Side chain replacements in a minibinder against a DUF1918 protein

A tyrosine on a strand stands out in a site made mostly of loops, where glycines, valines and acidic residues lie close together. The site belongs to the target, a DUF1918 domain-containing protein from Actinomycetes.

Target sequence: MRVMTGAAAAPREWEDDVQAGPGGAMTDEVGVITGPLTLRTVEQEGDSVRFDVQYKDADEWYTLTGSPRPHHGDPDSLHRAALAAVRTGGGAQAPEGGGA

Starting minibinder, 91 residues: LSALLIQMIKNYIKFVIRVANGEAPISKKLAKIAIENKHKDIMEQLEKERKDPGYKEMKEFSEELYEEALKLIKEYYKKLKEENGGEDDDN

The predicted pose of the binder on its target:
Amino acid sequence: MRVMTGAAAAPREWEDDVQAGPGGAMTDEVGVITGPLTLRTVEQEGDSVRFDVQYKDADEWYTLTGSPRPHHGDPDSLHRAALAAVRTGGGAQAPEGGGA
Amino acid sequence: LSALLIQMIKNYIKFVIRVANGEAPISKKLAKIAIENKHKDIMEQLEKERKDPGYKEMKEFSEELYEEALKLIKEYYKKLKEENGGEDDDN
């Protein structure tokens, strides 16, 4: 788990590896990706997070479709929800589409 | 055959077409990984449905799709290298 750094209020990030479930995760840039992935959740201005995904160990990050999402003060729970969504597969998109 | 499998195949075809048309921001190496991962994903899901009508035909189609995807991606990136005048990775 990564924590916020510095007094400059650098955006907090969460990053974990995850095996995509069958049907993978949907991205804006390249469509569905599957197999071993890395999910990164990045805090943005306002109360929102961006979800990035990449093929594990790659240099290219894609945007999980539905990003950004409001976190309502709990971005860590959104990161865990995104991991669960990607693990389920089915063209997973950014979680919490309308609920806290 | 399940709606999930059909959607996986549609996503695969869409991906290949986007890459072959130069519409996806993805490197040759990652495009190849993407194709291999999608093919594996589809075949694993298809085997869960091996008792369904259409399994045999869909399996044959998916194997042919995989071969065509590799060919089209290879051809696209070869053309891209030639247009850029740059060094190309081996096939």
């Amino acid at each position: 788990m990564r924590v916020m750094t510095g007094a400059a209020a650098a955006p907090r990030e969460w990053e974990d590896d995850v095996q995509a479930g069958p049907g993978g995760a949907m991205t804006d840039e390249v469509g569905v990706i599957t197999g071993p992935l890395t999910l990164r959740t990045v805090e943005q201005e306002g109360d929102s997070v961006r979800f990035d995904v990449q093929y594990k160990d790659a240099d290219e990050w894609y945007t999980l479709t539905g990003s950004p999402r409001p976190h309502h003060g709990d971005p860590d729970s959104l990161h865990r929800a995104a991991l669960a969504a990607v693990r389920t597969g089915g063209g997973a998109q950014a979680p919490e589409g309308g609920g806290a | 055959l399940s709606a999930l499998l059909i959607q996986m195949i549609k996503n695969y075809i869409k991906f290949v077409i986007r890459v072959a048309n130069g519409e996806a921001p993805i490197s040759k190496k990652l495009a190849k990984i993407a194709i291999e991962n999608k093919h594996k994903d589809i075949m694993e899901q298809l085997e869960k449905e091996r008792k369904d009508p259409g399994y045999k035909e869909m399996k044959e189609f998916s194997e042919e799709l995989y071969e065509e995807a590799l060919k089209l991606i290879k051809e696209y990136y070869k053309k891209l290298k030639e247009e850029n005048g740059g060094e190309d990775d081996d096939n």

That tyrosine is target Y55, and the binder faces the site with its first two helices and the loop between them. Each candidate makes one or two replacements in the template, the best design so far. All structures and effects come from computational prediction, and none has been confirmed by experiment.

What happens when R18H exchanges an arginine in the binder's first helix for histidine?

Result: The candidate scores level with the template, which is kept. Binder R18 forms a hydrogen bond to the backbone of target E29, whereas H18 finds no lasting partner. That bond appears to contribute little.

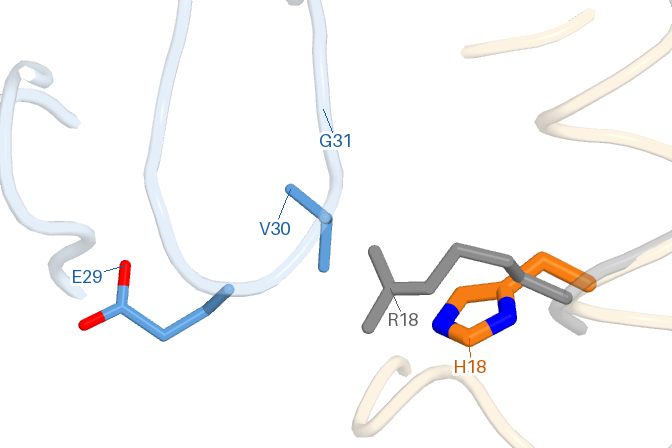
R18H beside target E29, V30 and G31, with the old side chain in gray, the new one in orange and target residues in blue. Here and below, any dashes link polar atoms that lie close in one sampled model; the discussion ignores those that don't recur across predictions.

How does histidine fare in the second helix, as K38H?

Result: This candidate is predicted to bind far better and becomes the template. Binder H38 keeps the lysine's hydrogen bond to the backbone of target V32 and also rests against that valine, while binder R18 gains contact with target V30. A compact, largely neutral ring plausibly suits this nonpolar spot better than a flexible, charged lysine.

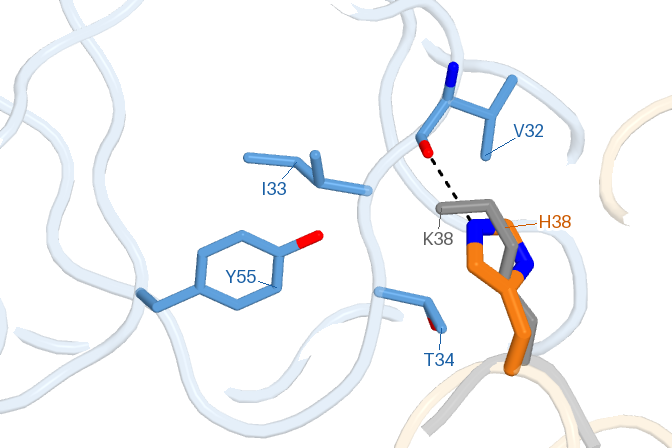
K38H with target V32, I33, T34 and Y55.

What follows from pairing N11I in the first helix with K48T in the second?

Result: Predicted binding is weaker, so neither is kept. Binder I11 lies against target V32 as the asparagine does, and T48 gives up a glancing contact with target P22. Elsewhere, binder H38 gains contact with target T34, but binder D41 loses its hydrogen bond to the backbone of target G23. The cost cannot be assigned to either replacement alone.

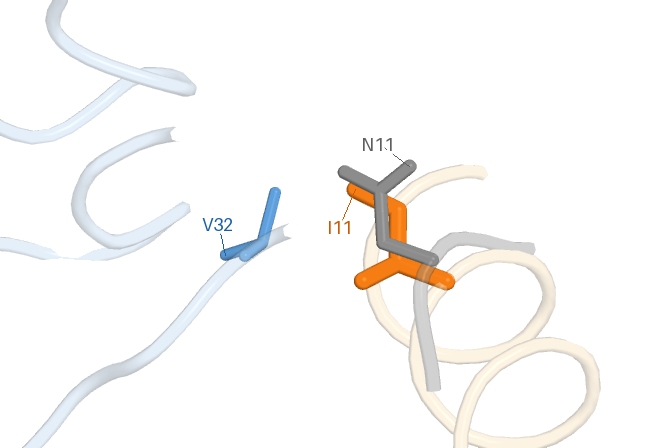
N11I next to target V32.

What does a large aromatic ring do in the binder's loop, as I26W?

Result: The candidate underperforms in silico and is set aside. Binder I26 only grazes target V30 and Y62. The tryptophan meets V30 more fully, but binder R18 loses contact with that valine and binder P25 with target E29. The bulky ring may gain its place by displacing its neighbors.

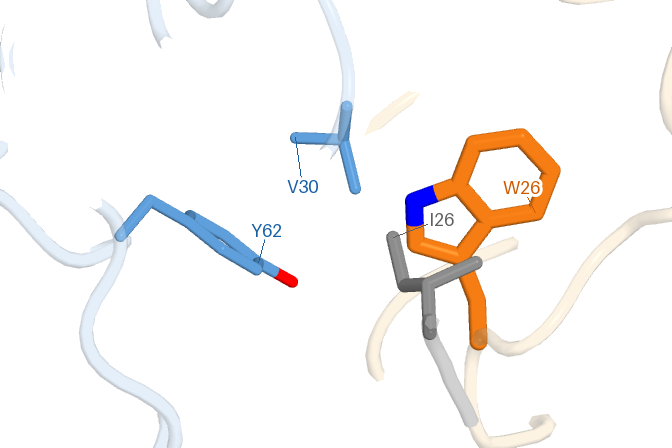
I26W with target V30 and Y62.

Does it matter if H38F exchanges the binder's histidine for phenylalanine?

Result: Predicted binding is about the same, and H38 stays. Phenylalanine still sits against target V32, but its side chain cannot form the hydrogen bond to the backbone. This suggests that covering the valine matters more than the bond.

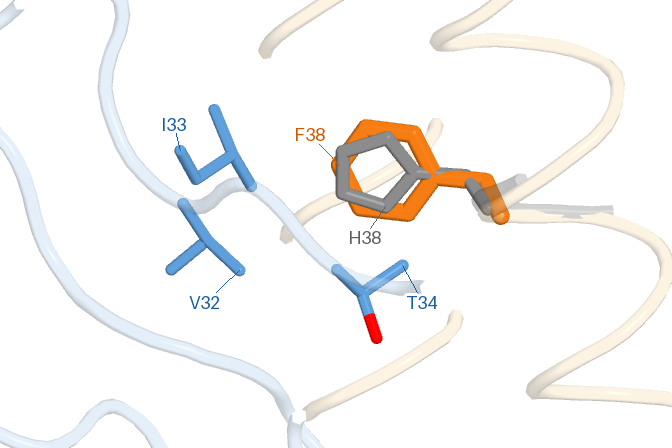
H38F beside target V32, I33 and T34.

What is the effect of A34G, which removes a methyl group from the second helix?

Result: The replacement is computed to be favorable and joins the template. Binder A34 presses on target Y55, which G34 merely brushes, and binder D41 loses its bond to the backbone of target G23. These losses do not explain the gain. Glycine usually costs a helix some stability, but here it may let the binder settle differently against the target.

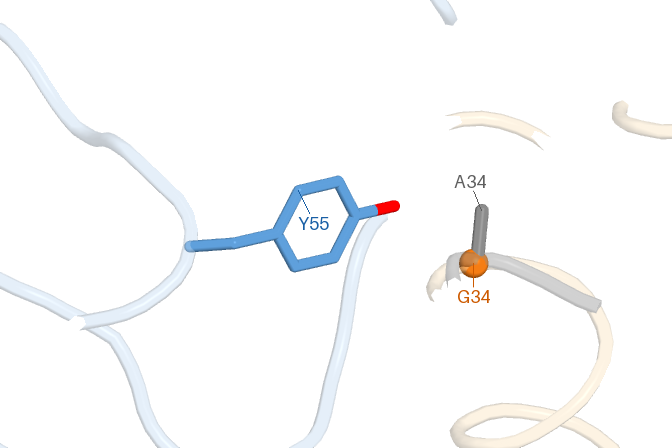
A34G next to target Y55.

How do two hydrophobic replacements, R18M and G34I, perform together?

Result: They score below the template and are dropped. Binder M18 keeps contact with target V30 but lacks the arginine's bond to the backbone of target D28. Binder I34 reaches target V30, I33 and Y55, and binder N37 and D41 also gain contacts. In the binder's loop, however, A24, I26 and S27 lose their holds on target V30, Y62 and E60, respectively. Bulk at position 34 may prop the loop away, which would fit the advantage of glycine over alanine, though G34I is not tested alone.

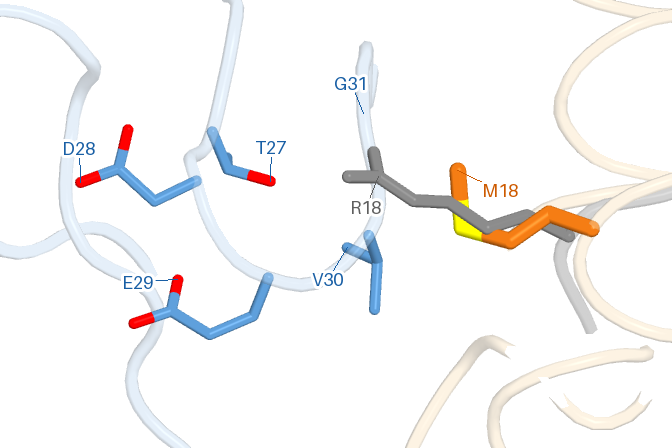
R18M along the target stretch from T27 to G31.

What if F15L puts leucine in place of an aromatic ring in the first helix?

Result: The candidate is predicted to bind worse, so F15 remains. The binder's phenylalanine lies against target V30, while leucine hardly reaches it. Both are hydrophobic, so the ring's reach and shape probably make the difference.

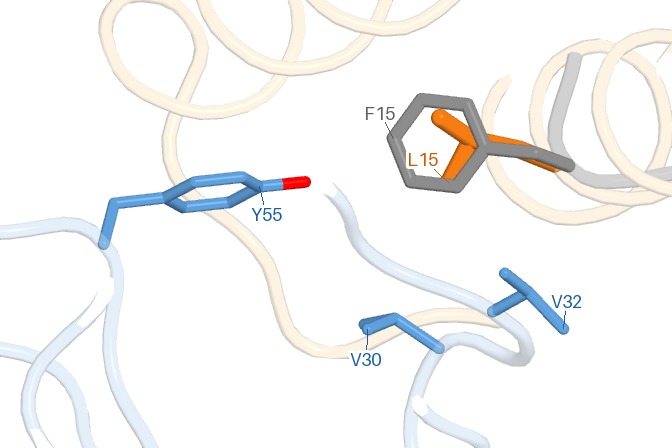
F15L with target V30, V32 and Y55.

How does the interface respond to N37D, which turns a binder amide into an acid of similar size?

Result: The replacement is computed to be unfavorable and is not kept. Binder D37 still touches target T34 and G35 but loses the hydrogen bond to the T34 backbone. Binder D41 regains contacts with target P22 and G23, without making up the difference. Asparagine can donate a hydrogen bond and charged aspartate cannot, a likely reason for the loss, and added negative charge may also suit this acidic target poorly.

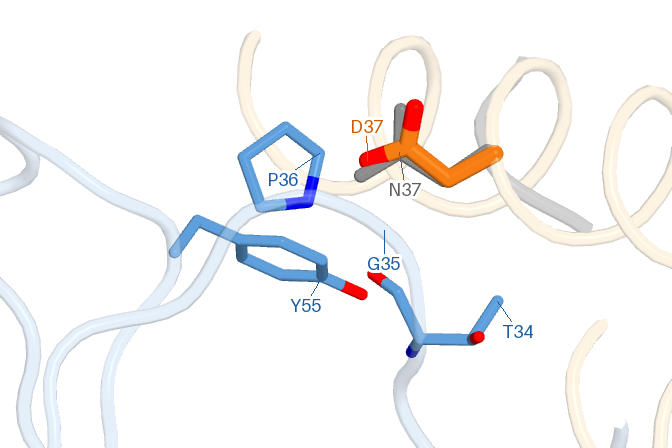
N37D among target T34, G35, P36 and Y55.

What comes of removing one binder arginine and adding another, with R18V and I26R?

Result: Predicted binding is far weaker, and the template stands. Binder V18 touches target V30 but makes no bond to target D28. Binder R26 leaves the isoleucine's partners, target V30 and Y62, for target E60, which it touches and bonds through its own backbone. Binder A24, P25 and S27 all lose contacts. A disturbed loop is a plausible cause, although the two replacements are not separated.

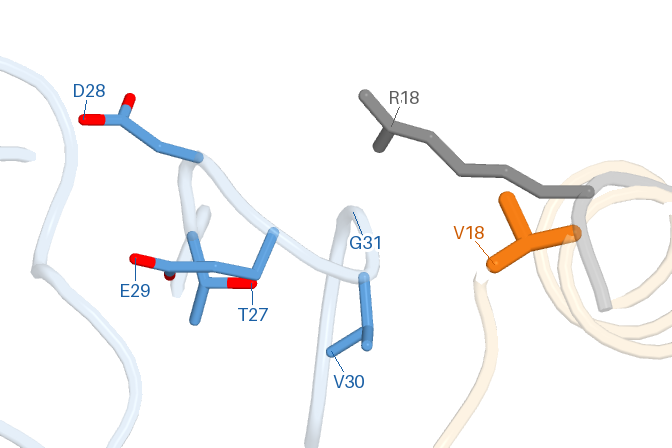
R18V facing target T27, D28, E29, V30 and G31.

What happens when H38L leaves that binder position with no ring at all?

Result: The candidate matches the template in silico, and H38 is retained. Leucine loses the bond to the backbone of target V32 but nestles against V32 and T34, while binder D41 picks up target P22 and G23. Histidine, phenylalanine and leucine all cover V32 and score alike, which points to that contact, or the absence of lysine's charge, as the useful feature.

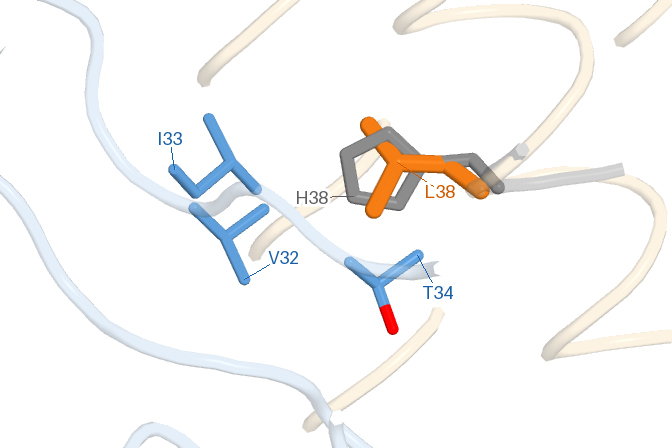
H38L with target V32, I33 and T34.

How does the first helix fare with both F15H and R18L?

Result: This pair scores below the template and is discarded. Binder H15 trades the phenylalanine's nonpolar contact with target V30 for a hydrogen bond to its backbone. Binder L18 loses the bond to target D28 and only skims target V30 and G31. Poorer burial of V30 would agree with the F15L outcome, but either replacement could contribute.

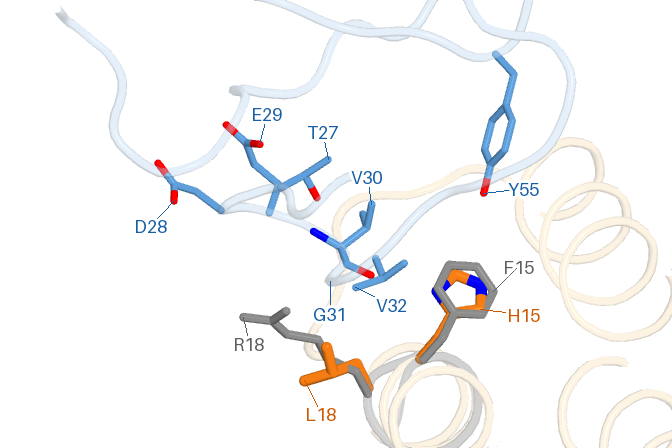
F15H and R18L beside target T27 through V32 and Y55.

What does reversing a charge with K51E do, in the binder loop after the second helix?

Result: The replacement is computed to be roughly neutral and is not carried forward. Neither lysine nor glutamate keeps up any contact with the target, so this charge is probably too remote to matter.

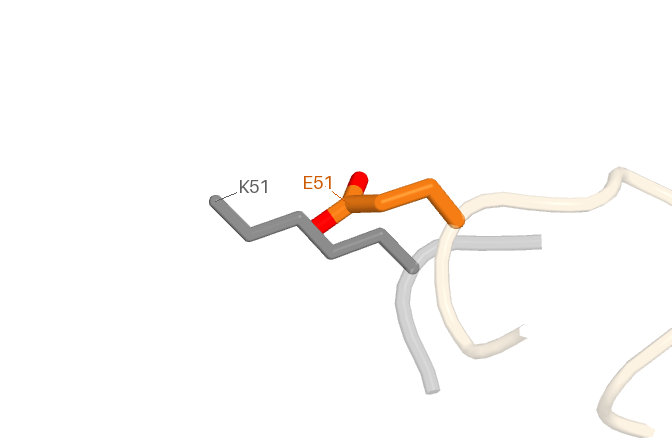
K51E, with no target residue near enough to be drawn.

What is the outcome of Y12L in the first helix together with D41E in the second?

Result: The candidate outperforms the template in silico, and both replacements are carried forward. Binder E41 keeps the aspartate's hydrogen bond and close contact with target T34 and adds a bond to the backbone of target G23. Its extra methylene may help it span the two. Binder position 12 has no persistent target contact before or after, but it could act through the binder's fold, so the credit belongs to the pair.

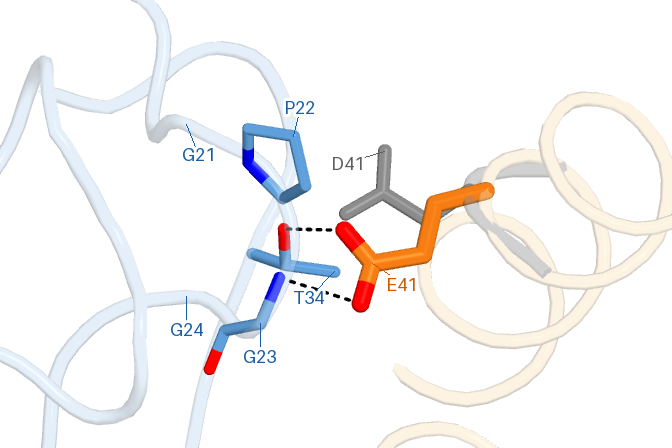
D41E with target G21, P22, G23, G24 and T34.

How do P25M and S27Y affect the loop between the binder's first two helices?

Result: The pair is predicted to bind worse and is left out. Binder P25 rests on target E29, whereas M25 makes only faint contact with target V30 and E60. Binder S27 bonds to E60 through both backbone and side chain, while Y27 simply leans on it. Losing those bonds, proline's rigidity or both could account for the decline.

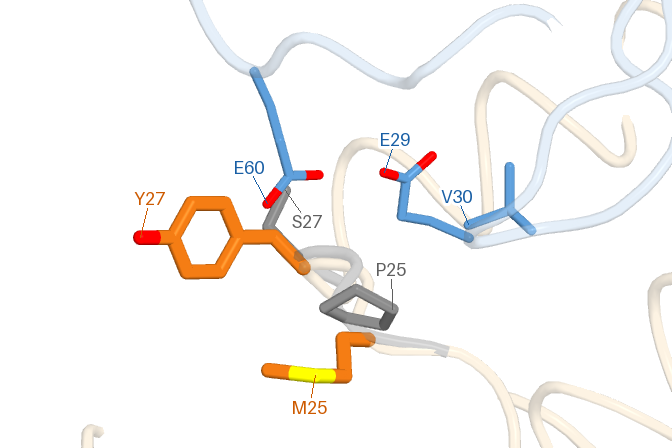
P25M and S27Y near target E29, V30 and E60.

What if the binder takes a short, neutral amide through R18N?

Result: Predicted binding is essentially unchanged, and so is the template. Here R18 bonds to the backbone of target D28 and E29 and lies against E29 and V30, and asparagine sustains none of this. As with R18H, a well-connected arginine seems dispensable, perhaps because ordering it and stripping its water offset what its contacts provide.

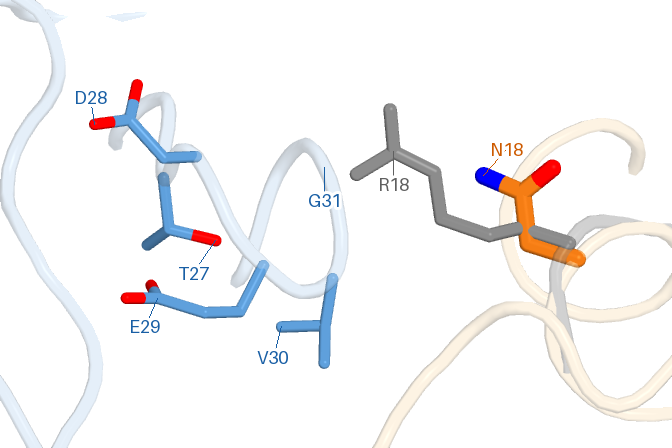
R18N beside the target loop from T27 to G31.

What does a charge reversal do in the second helix, as E41K?

Result: The candidate scores far below the template, so E41 stays. Lysine still touches target T34 and finds the backbone of target A20, but the hydrogen bonds to target G23 and T34 are gone. This spot likely calls for an acceptor such as a carboxylate, and lysine's side chain can only donate.

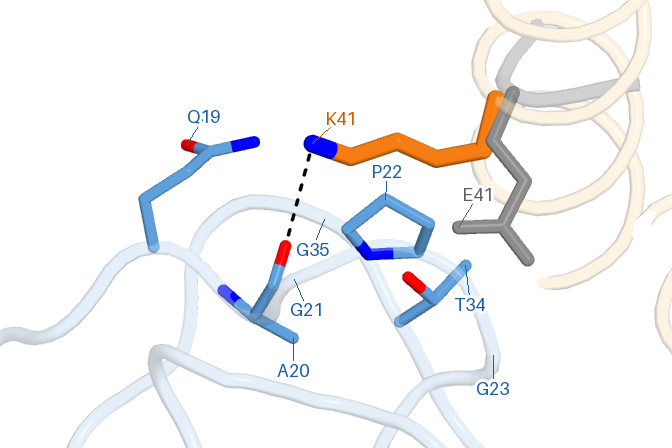
E41K with target Q19 through G23, T34 and G35.

What happens when the second helix carries both L30P and E41Y?

Result: Predicted binding is far weaker, and neither is adopted. In the template, binder L30 lies against target Y55, A58 and E60, and binder E41 bonds to target G23 and T34. The candidate cannot be placed reliably on the target, so its contacts are unknown. Proline may distort the helix and tyrosine may fit the glutamate's place poorly, but their shares cannot be told apart.

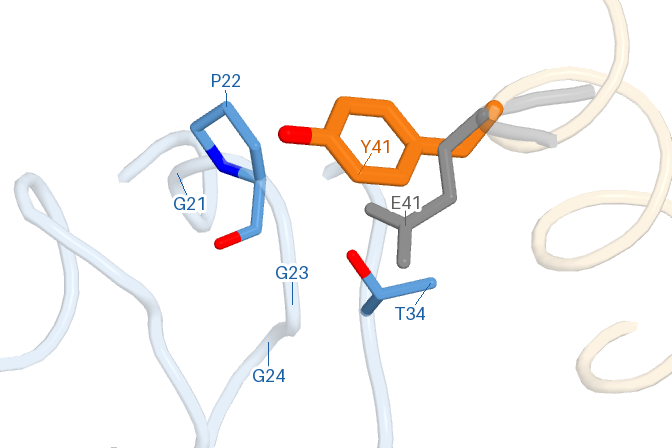
E41Y laid onto the template's pose, with target G21 through G24 and T34.

How does L30I, which moves the branch point of a binder side chain, compare?

Result: It scores on a par with the template, which keeps L30. Isoleucine meets target Y55, A58 and E60 just as leucine does, suggesting that this patch accepts either hydrophobic shape.

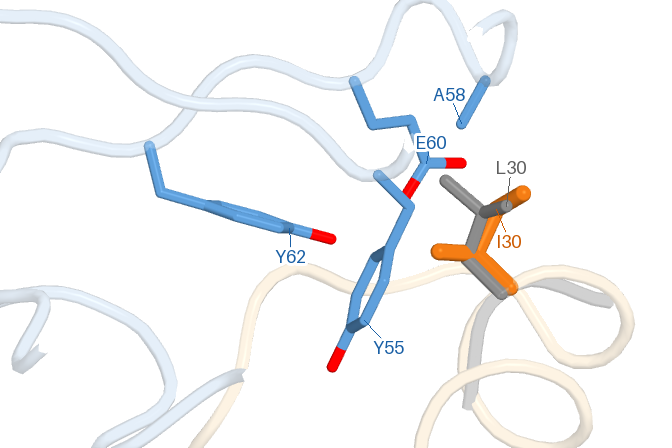
L30I among target Y55, A58, E60 and Y62.

The best design overall carries Y12L, A34G, K38H and D41E. It is predicted to bind far better than the starting design, and its interface is modelled with confidence.

Final sequence: LSALLIQMIKNLIKFVIRVANGEAPISKKLAKIGIENHHKEIMEQLEKERKDPGYKEMKEFSEELYEEALKLIKEYYKKLKEENGGEDDDN

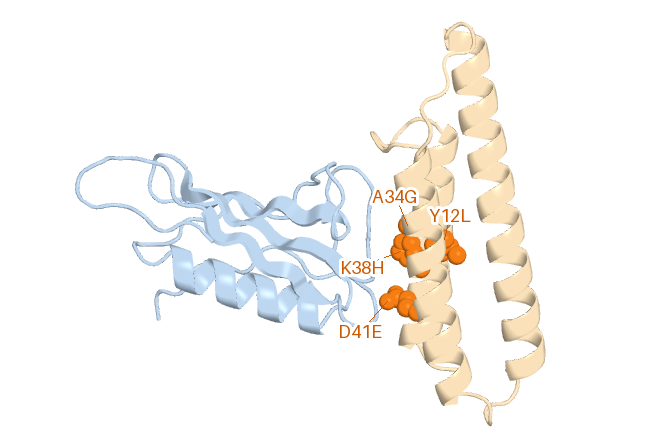
The whole final complex, with the target in pale blue, the binder in pale orange and the side chains that differ from the start as orange spheres.

Against this target, the predictions favor a binder that covers the nonpolar side chains and offers matching hydrogen bond partners to the loops. For cover, they favor phenylalanine at binder position 15 against target V30, histidine, phenylalanine or leucine at 38 against target V32, and leucine or isoleucine at 30 against target Y55 and A58. Binder position 34, also beside Y55, does best as glycine among the residues tried.

For hydrogen bonds, they favor asparagine at binder position 37 for the backbone of target T34, and glutamate at 41, introduced alongside L12, for target G23 and T34. The binder's loop does best with P25, I26 and S27 intact, the serine bonding to target E60. Binder position 18 tolerates histidine or asparagine despite the lost contacts, and position 51 accepts either charge.

The predictions disfavor lysine at binder positions 38 and 41, aspartate at 37, leucine at 15 and tryptophan at 26. On the less certain evidence of paired replacements, they also argue against bulk at 34, proline at 30, tyrosine at 41 and larger side chains in the loop from 25 to 27.